Client: A phenylalanine in a target loop, with binder side chains gathered around it, marks this site on a DUF2513 domain-containing protein from Eubacteriales.

The target sequence is MVCMKLNMDCVRAVMLCAEEYTDYNHYCYFISYQKNNVNDFLLDDPETPPAYQLELEKTYDNDDLFYAVEYCVKSGFVETLFSKDTYRIPISRITPDGHRFLENIRSDTNWEKVKSVAKKAGSFSADVIIEIAKNVAVEAAKHFLTNT

The 93-residue starting minibinder is DSPEDYTPAQRVAYKRVVREALAEFFAENDIFNYDEAALRRHLKRALLRAAAEESDPDTAAALRRLARRVPDYDVDSLAQNYYLEVNGFKPRQ

How do they meet?

Consultant: That residue is target F82, surrounded by binder F32, Q80, Y83 and L84. Elsewhere, binder Y14 rests against target L42 and L43, and binder K15 pairs with target D44. All structures and effects here come from computation, not experiment. Each mutant is compared with the reference, the best design so far.

Client: Does F89->Y cost us anything in binding to the target?

Consultant: No cost; predicted binding holds. Either ring at this binder loop position lies against target Y27, and the added hydroxyl finds no new partner. The starting design remains the reference.

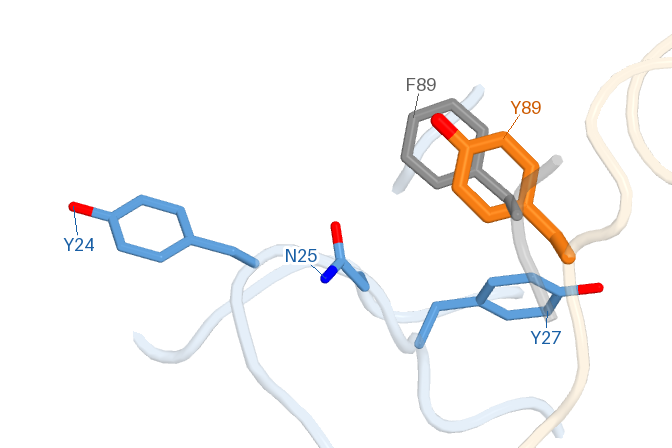
F89->Y, with the old side chain gray, the new one orange, and target Y24, N25 and Y27 blue. The close-ups each come from a single predicted structure, whose polar contacts are dashed; the text follows the consensus of the predictions, so the two can differ.

Client: In what direction, if any, would Y34->R move binding?

Consultant: It is predicted to stay put. Tyrosine and arginine in this binder loop both only graze target K84. Elsewhere, binder K15 switches its salt bridge from target D44 to D45, while binder Y6 and R69 reach target L42 and D40 respectively, without net benefit. Y34 stays.

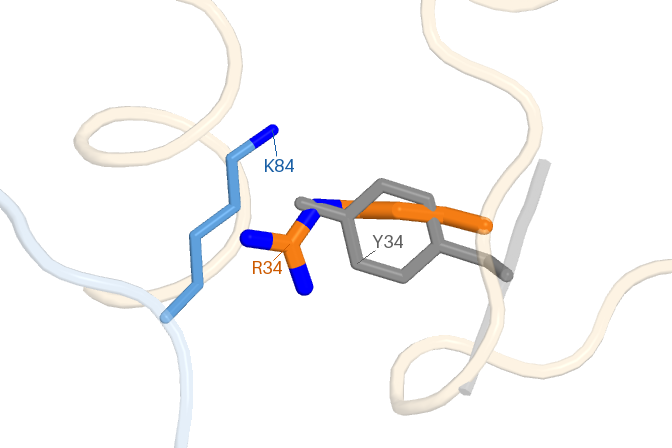
Y34->R beside target K84.

Client: Assuming the P3->A mutant were built, would it beat the reference?

Consultant: Probably not; they are predicted to be even. Proline, in the binder's opening loop, brushes target D44, whereas alanine settles against target L43. That small nonpolar contact seems insufficient to matter, and alanine is not kept.

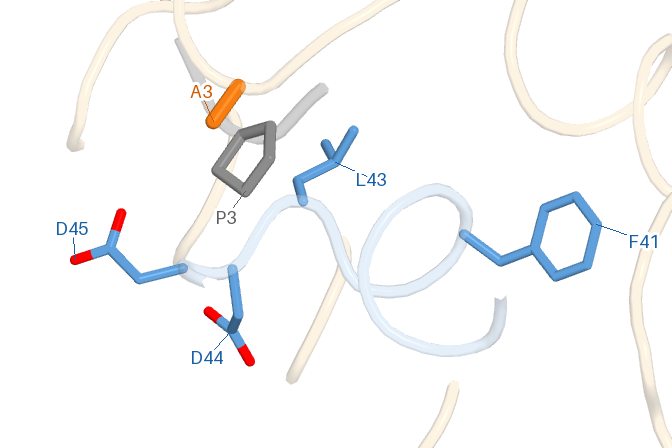
P3->A with target F41, L43, D44 and D45.

Client: Compared with the reference, has Y14->F improved binding?

Consultant: No, computed binding is on a par. Without its hydroxyl, this ring in binder helix 1 loosens against target L42 and L43. Binder P3 and Y6 meet target L42, perhaps compensating, and binder K15 again trades target D44 for D45. The tyrosine stays.

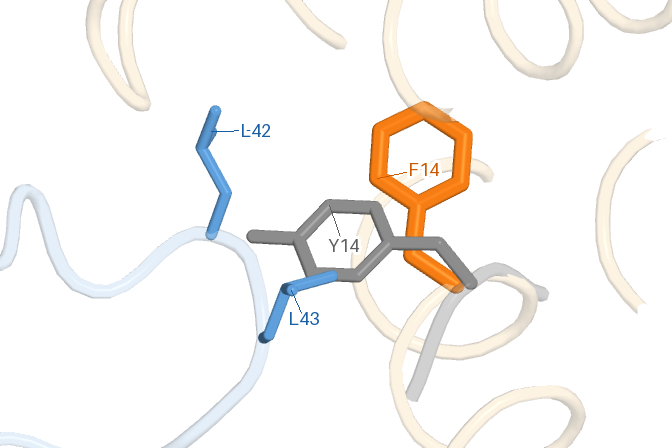
Y14->F near target L42 and L43, with the old binder laid onto the new pose.

Client: What does D72->L do to binding?

Consultant: Nothing notable is predicted. Neither residue at this position in binder helix 3 keeps a lasting contact with the target, so the added hydrophobic surface apparently has nothing to cover. The reference is unchanged.

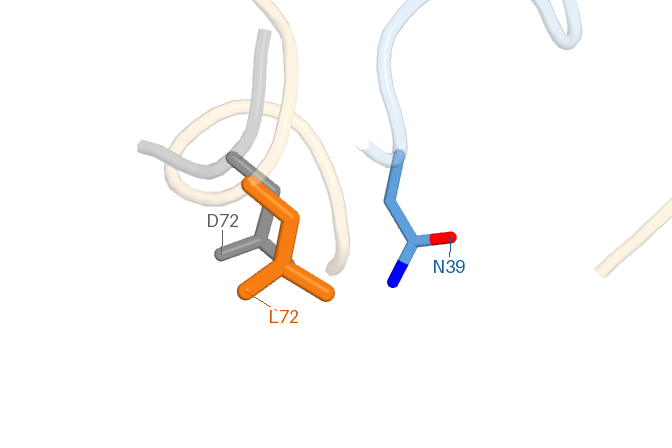
D72->L with target N39.

Client: Does L66->N cost us any binding?

Consultant: No, modelled binding holds. Leucine, also in binder helix 3, has no consistent target partner, and asparagine only skims target L43, a poor match for a polar amide. Binder K15 leans onto target D44, but the substitution is not carried forward.

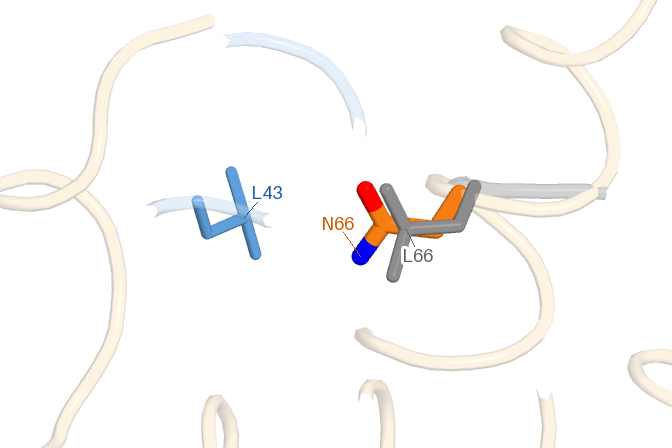
L66->N near target L43, with the old binder overlaid on the new pose.

Client: Which way, if any, would L66->M move binding?

Consultant: Neither way, by prediction. Flexible methionine reaches target F41 and L43, which leucine does not steadily do here, and binder D74 and L78 also meet target F41. The contacts don't explain why this brings no gain. L66 stays.

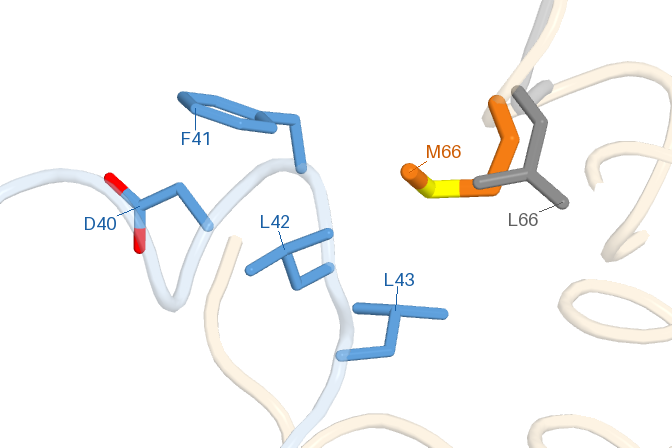
L66->M with target D40, F41, L42 and L43.

Client: If built, would K90->H beat the reference?

Consultant: Probably not; expect a tie. Lysine in the binder's last loop lightly touches target N25, H26 and Y27. With histidine, the backbone hydrogen-bonds to that of target Y27, a bond that makes no direct use of the new ring. Histidine is not adopted.

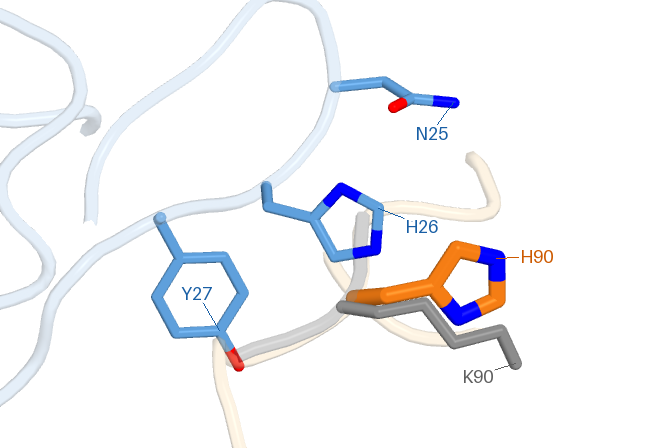
K90->H beside target N25, H26 and Y27.

Client: Has R92->V improved binding over the reference?

Consultant: No, predicted binding is level. Arginine in that same binder loop lies against target Y21 and H26 and forms a salt bridge with target D23. Valine retains only Y21 of these, but binder positions 92 and 90 gain backbone hydrogen bonds to target Y27 and N25 respectively. The changes plausibly cancel, and R92 stays.

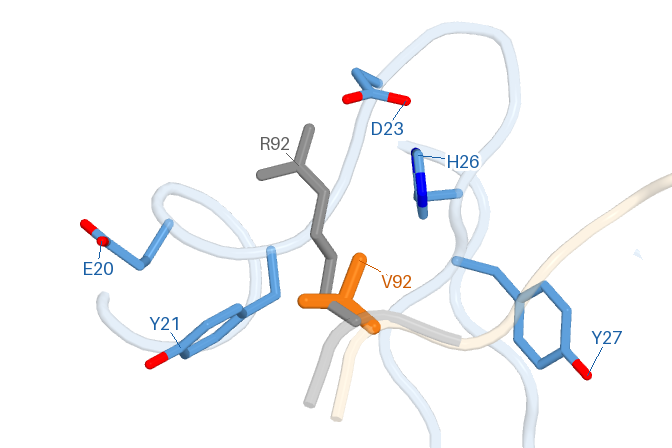
R92->V with target E20, Y21, D23, H26 and Y27.

Client: What does P3->R do to binding?

Consultant: It strengthens predicted binding. Where proline only brushes target D44, arginine lies along target L43, hydrogen-bonds to its backbone and forms a salt bridge with target D45. Binder V70 also meets target F41, and binder Y73 meets target N37 and D40. Since alanine reaches L43 without benefit, arginine's polar contacts with this acidic loop probably make the difference. This mutant becomes the reference.

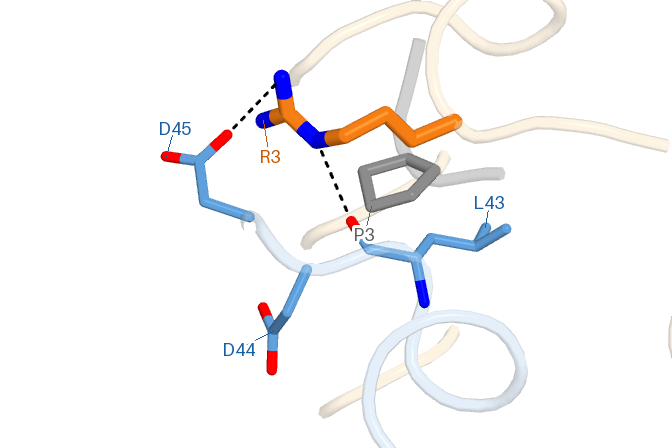
P3->R near target L43, D44 and D45, with the old binder superimposed on the new pose.

Client: Does Y73->W cost us anything in binding?

Consultant: Yes, the predicted loss is large. Tyrosine, in the loop before binder helix 4, fits against target N37, D40 and F41 and hydrogen-bonds to D40. Tryptophan instead lies on target F41 and L42. Binder R11 and L66 lose target L43, and binder V70 loses target F41, although binder E36 gains a salt bridge with target K84. The larger ring probably disrupts the surrounding fit, so it is dropped.

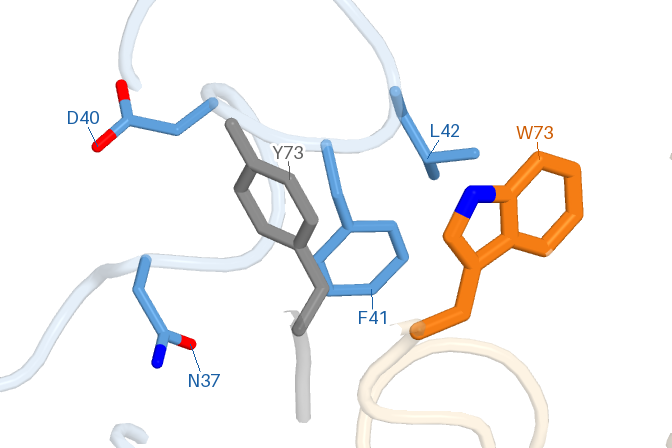
Y73->W with target N37, D40, F41 and L42.

Client: In what direction, if any, would S77->N move binding?

Consultant: Computed binding stays where it is. Serine in binder helix 4 sits against target T86 and Y87. Asparagine gives up T86, keeps Y87, and hydrogen-bonds to target N37 and the Y87 backbone. Binder K15 and V18 meet target L42, K15 also leans on target D44, and binder Y73 eases off target D40. New hydrogen bonds may merely repay the cost of shedding water. S77 stays.

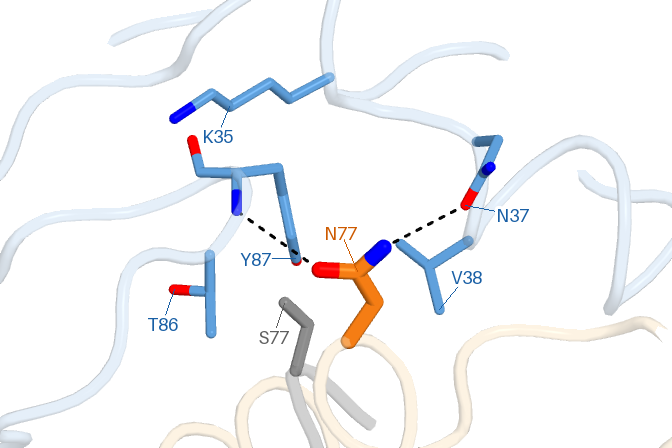
S77->N with target K35, N37, V38, T86 and Y87.

Client: Assuming K90->T were built, would it beat the reference?

Consultant: Most likely yes, according to the predictions. Threonine only grazes target H26 and Y27, much as lysine does. Binder K15 and V18 gain the same contacts as with S77->N, which brings no improvement, while binder V70 draws away from target F41 and binder Y73 from target N37 and D40. The contacts leave this gain unexplained. The reference is now P3->R + K90->T.

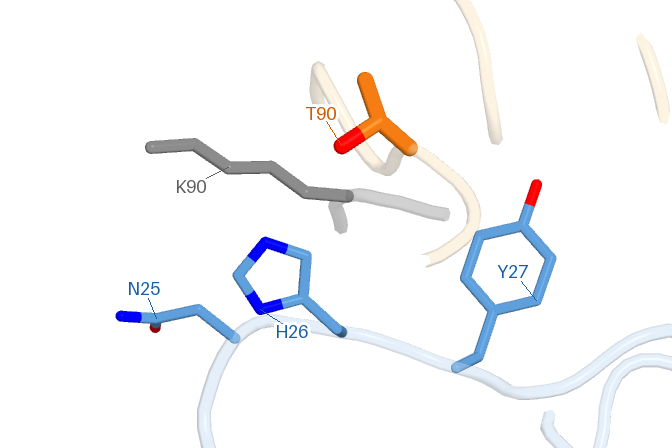
K90->T beside target N25, H26 and Y27.

Client: Against that reference, has Y73->V improved binding?

Consultant: Yes, predicted binding has improved. Tyrosine here touches target F41 and hydrogen-bonds to the backbone of target V38, whereas valine nestles against both residues. Binder V70 regains target F41, and the backbones of binder D72 and D74 hydrogen-bond to target N37. Lost are binder K15's close fit against target D44, binder R69's bond to the target F41 backbone, and binder D76's salt bridge with target K84. Taken with tryptophan's result, this suggests that a compact side chain lets the loop sit closer to the target helix. Valine joins the reference.

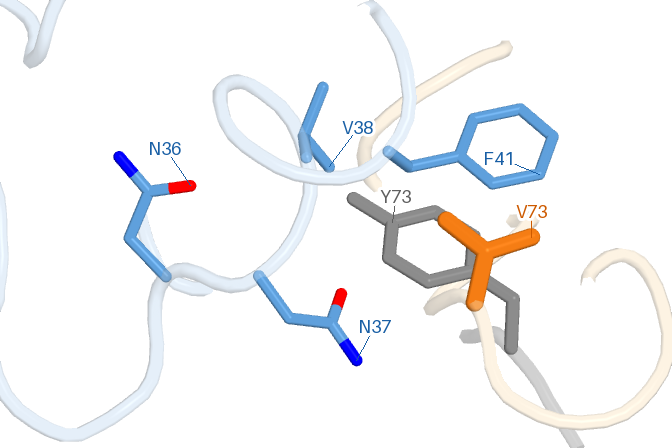
Y73->V with target N36, N37, V38 and F41.

Client: What does Q80->E do to binding?

Consultant: It weakens predicted binding. Glutamine in binder helix 4 rests on target F82 and T86 and hydrogen-bonds to T86. Glutamate keeps all that, adding contact with target P90 and a salt bridge with target R88. However, binder N81 loses its hydrogen bond to R88, and binder V73 loses target V38. Target K84 swaps binder E36 for D76, and binder R3 closes on target D45. Partly burying a charge and displacing an existing bond may cost more than the salt bridge returns. Q80 stays.

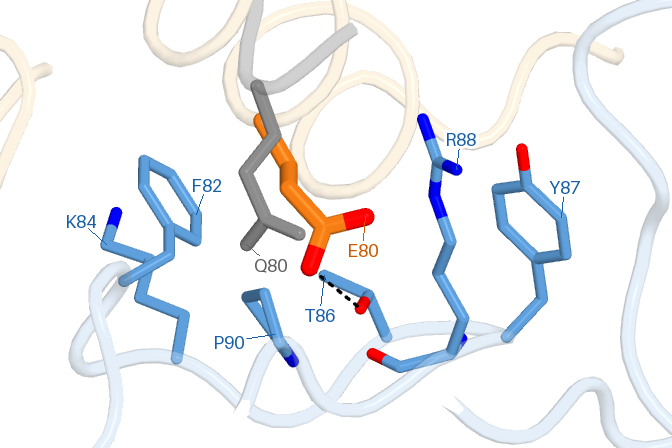
Q80->E with target F82, K84, T86, Y87, R88 and P90.

Client: Which design is best overall?

Consultant: P3->R + Y73->V + K90->T, which is predicted to bind far better than the start, with a confidently modelled interface.

Its sequence is DSREDYTPAQRVAYKRVVREALAEFFAENDIFNYDEAALRRHLKRALLRAAAEESDPDTAAALRRLARRVPDVDVDSLAQNYYLEVNGFTPRQ

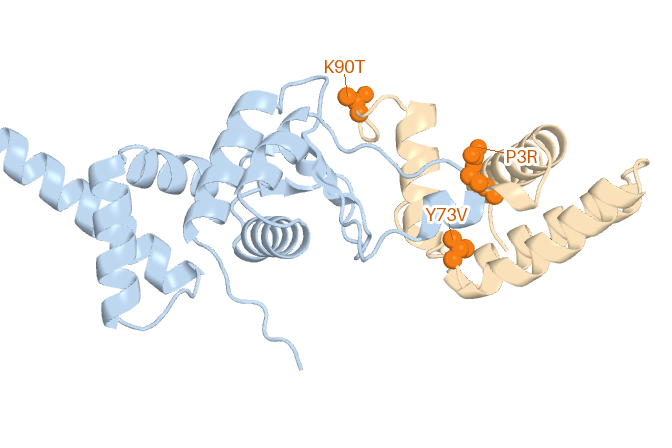
The final complex, with the target pale blue, the binder pale orange, and side chains that differ from the start as orange spheres.

Client: What does this target want from a binder?

Consultant: The predictions favor covering two hydrophobic patches. Target V38, F41, L42 and L43 take aromatic and aliphatic side chains from binder Y6, Y14, V18, L66, V70 and L78, with compact valine at binder position 73. Target F82 and Y27 take binder F32, Y83, L84 and F89.

Around those patches, they favor positive charge at binder R3 and K15, facing target D45 and D44, and neutral amides at binder Q80 and N81, bonding to target T86, Y87 and R88. Threonine is favored at binder position 90, for unclear reasons.

They argue against tryptophan's bulk at binder position 73 and glutamate's charge at 80. They also warn against trusting an added contact on its own: check what its neighbors lose.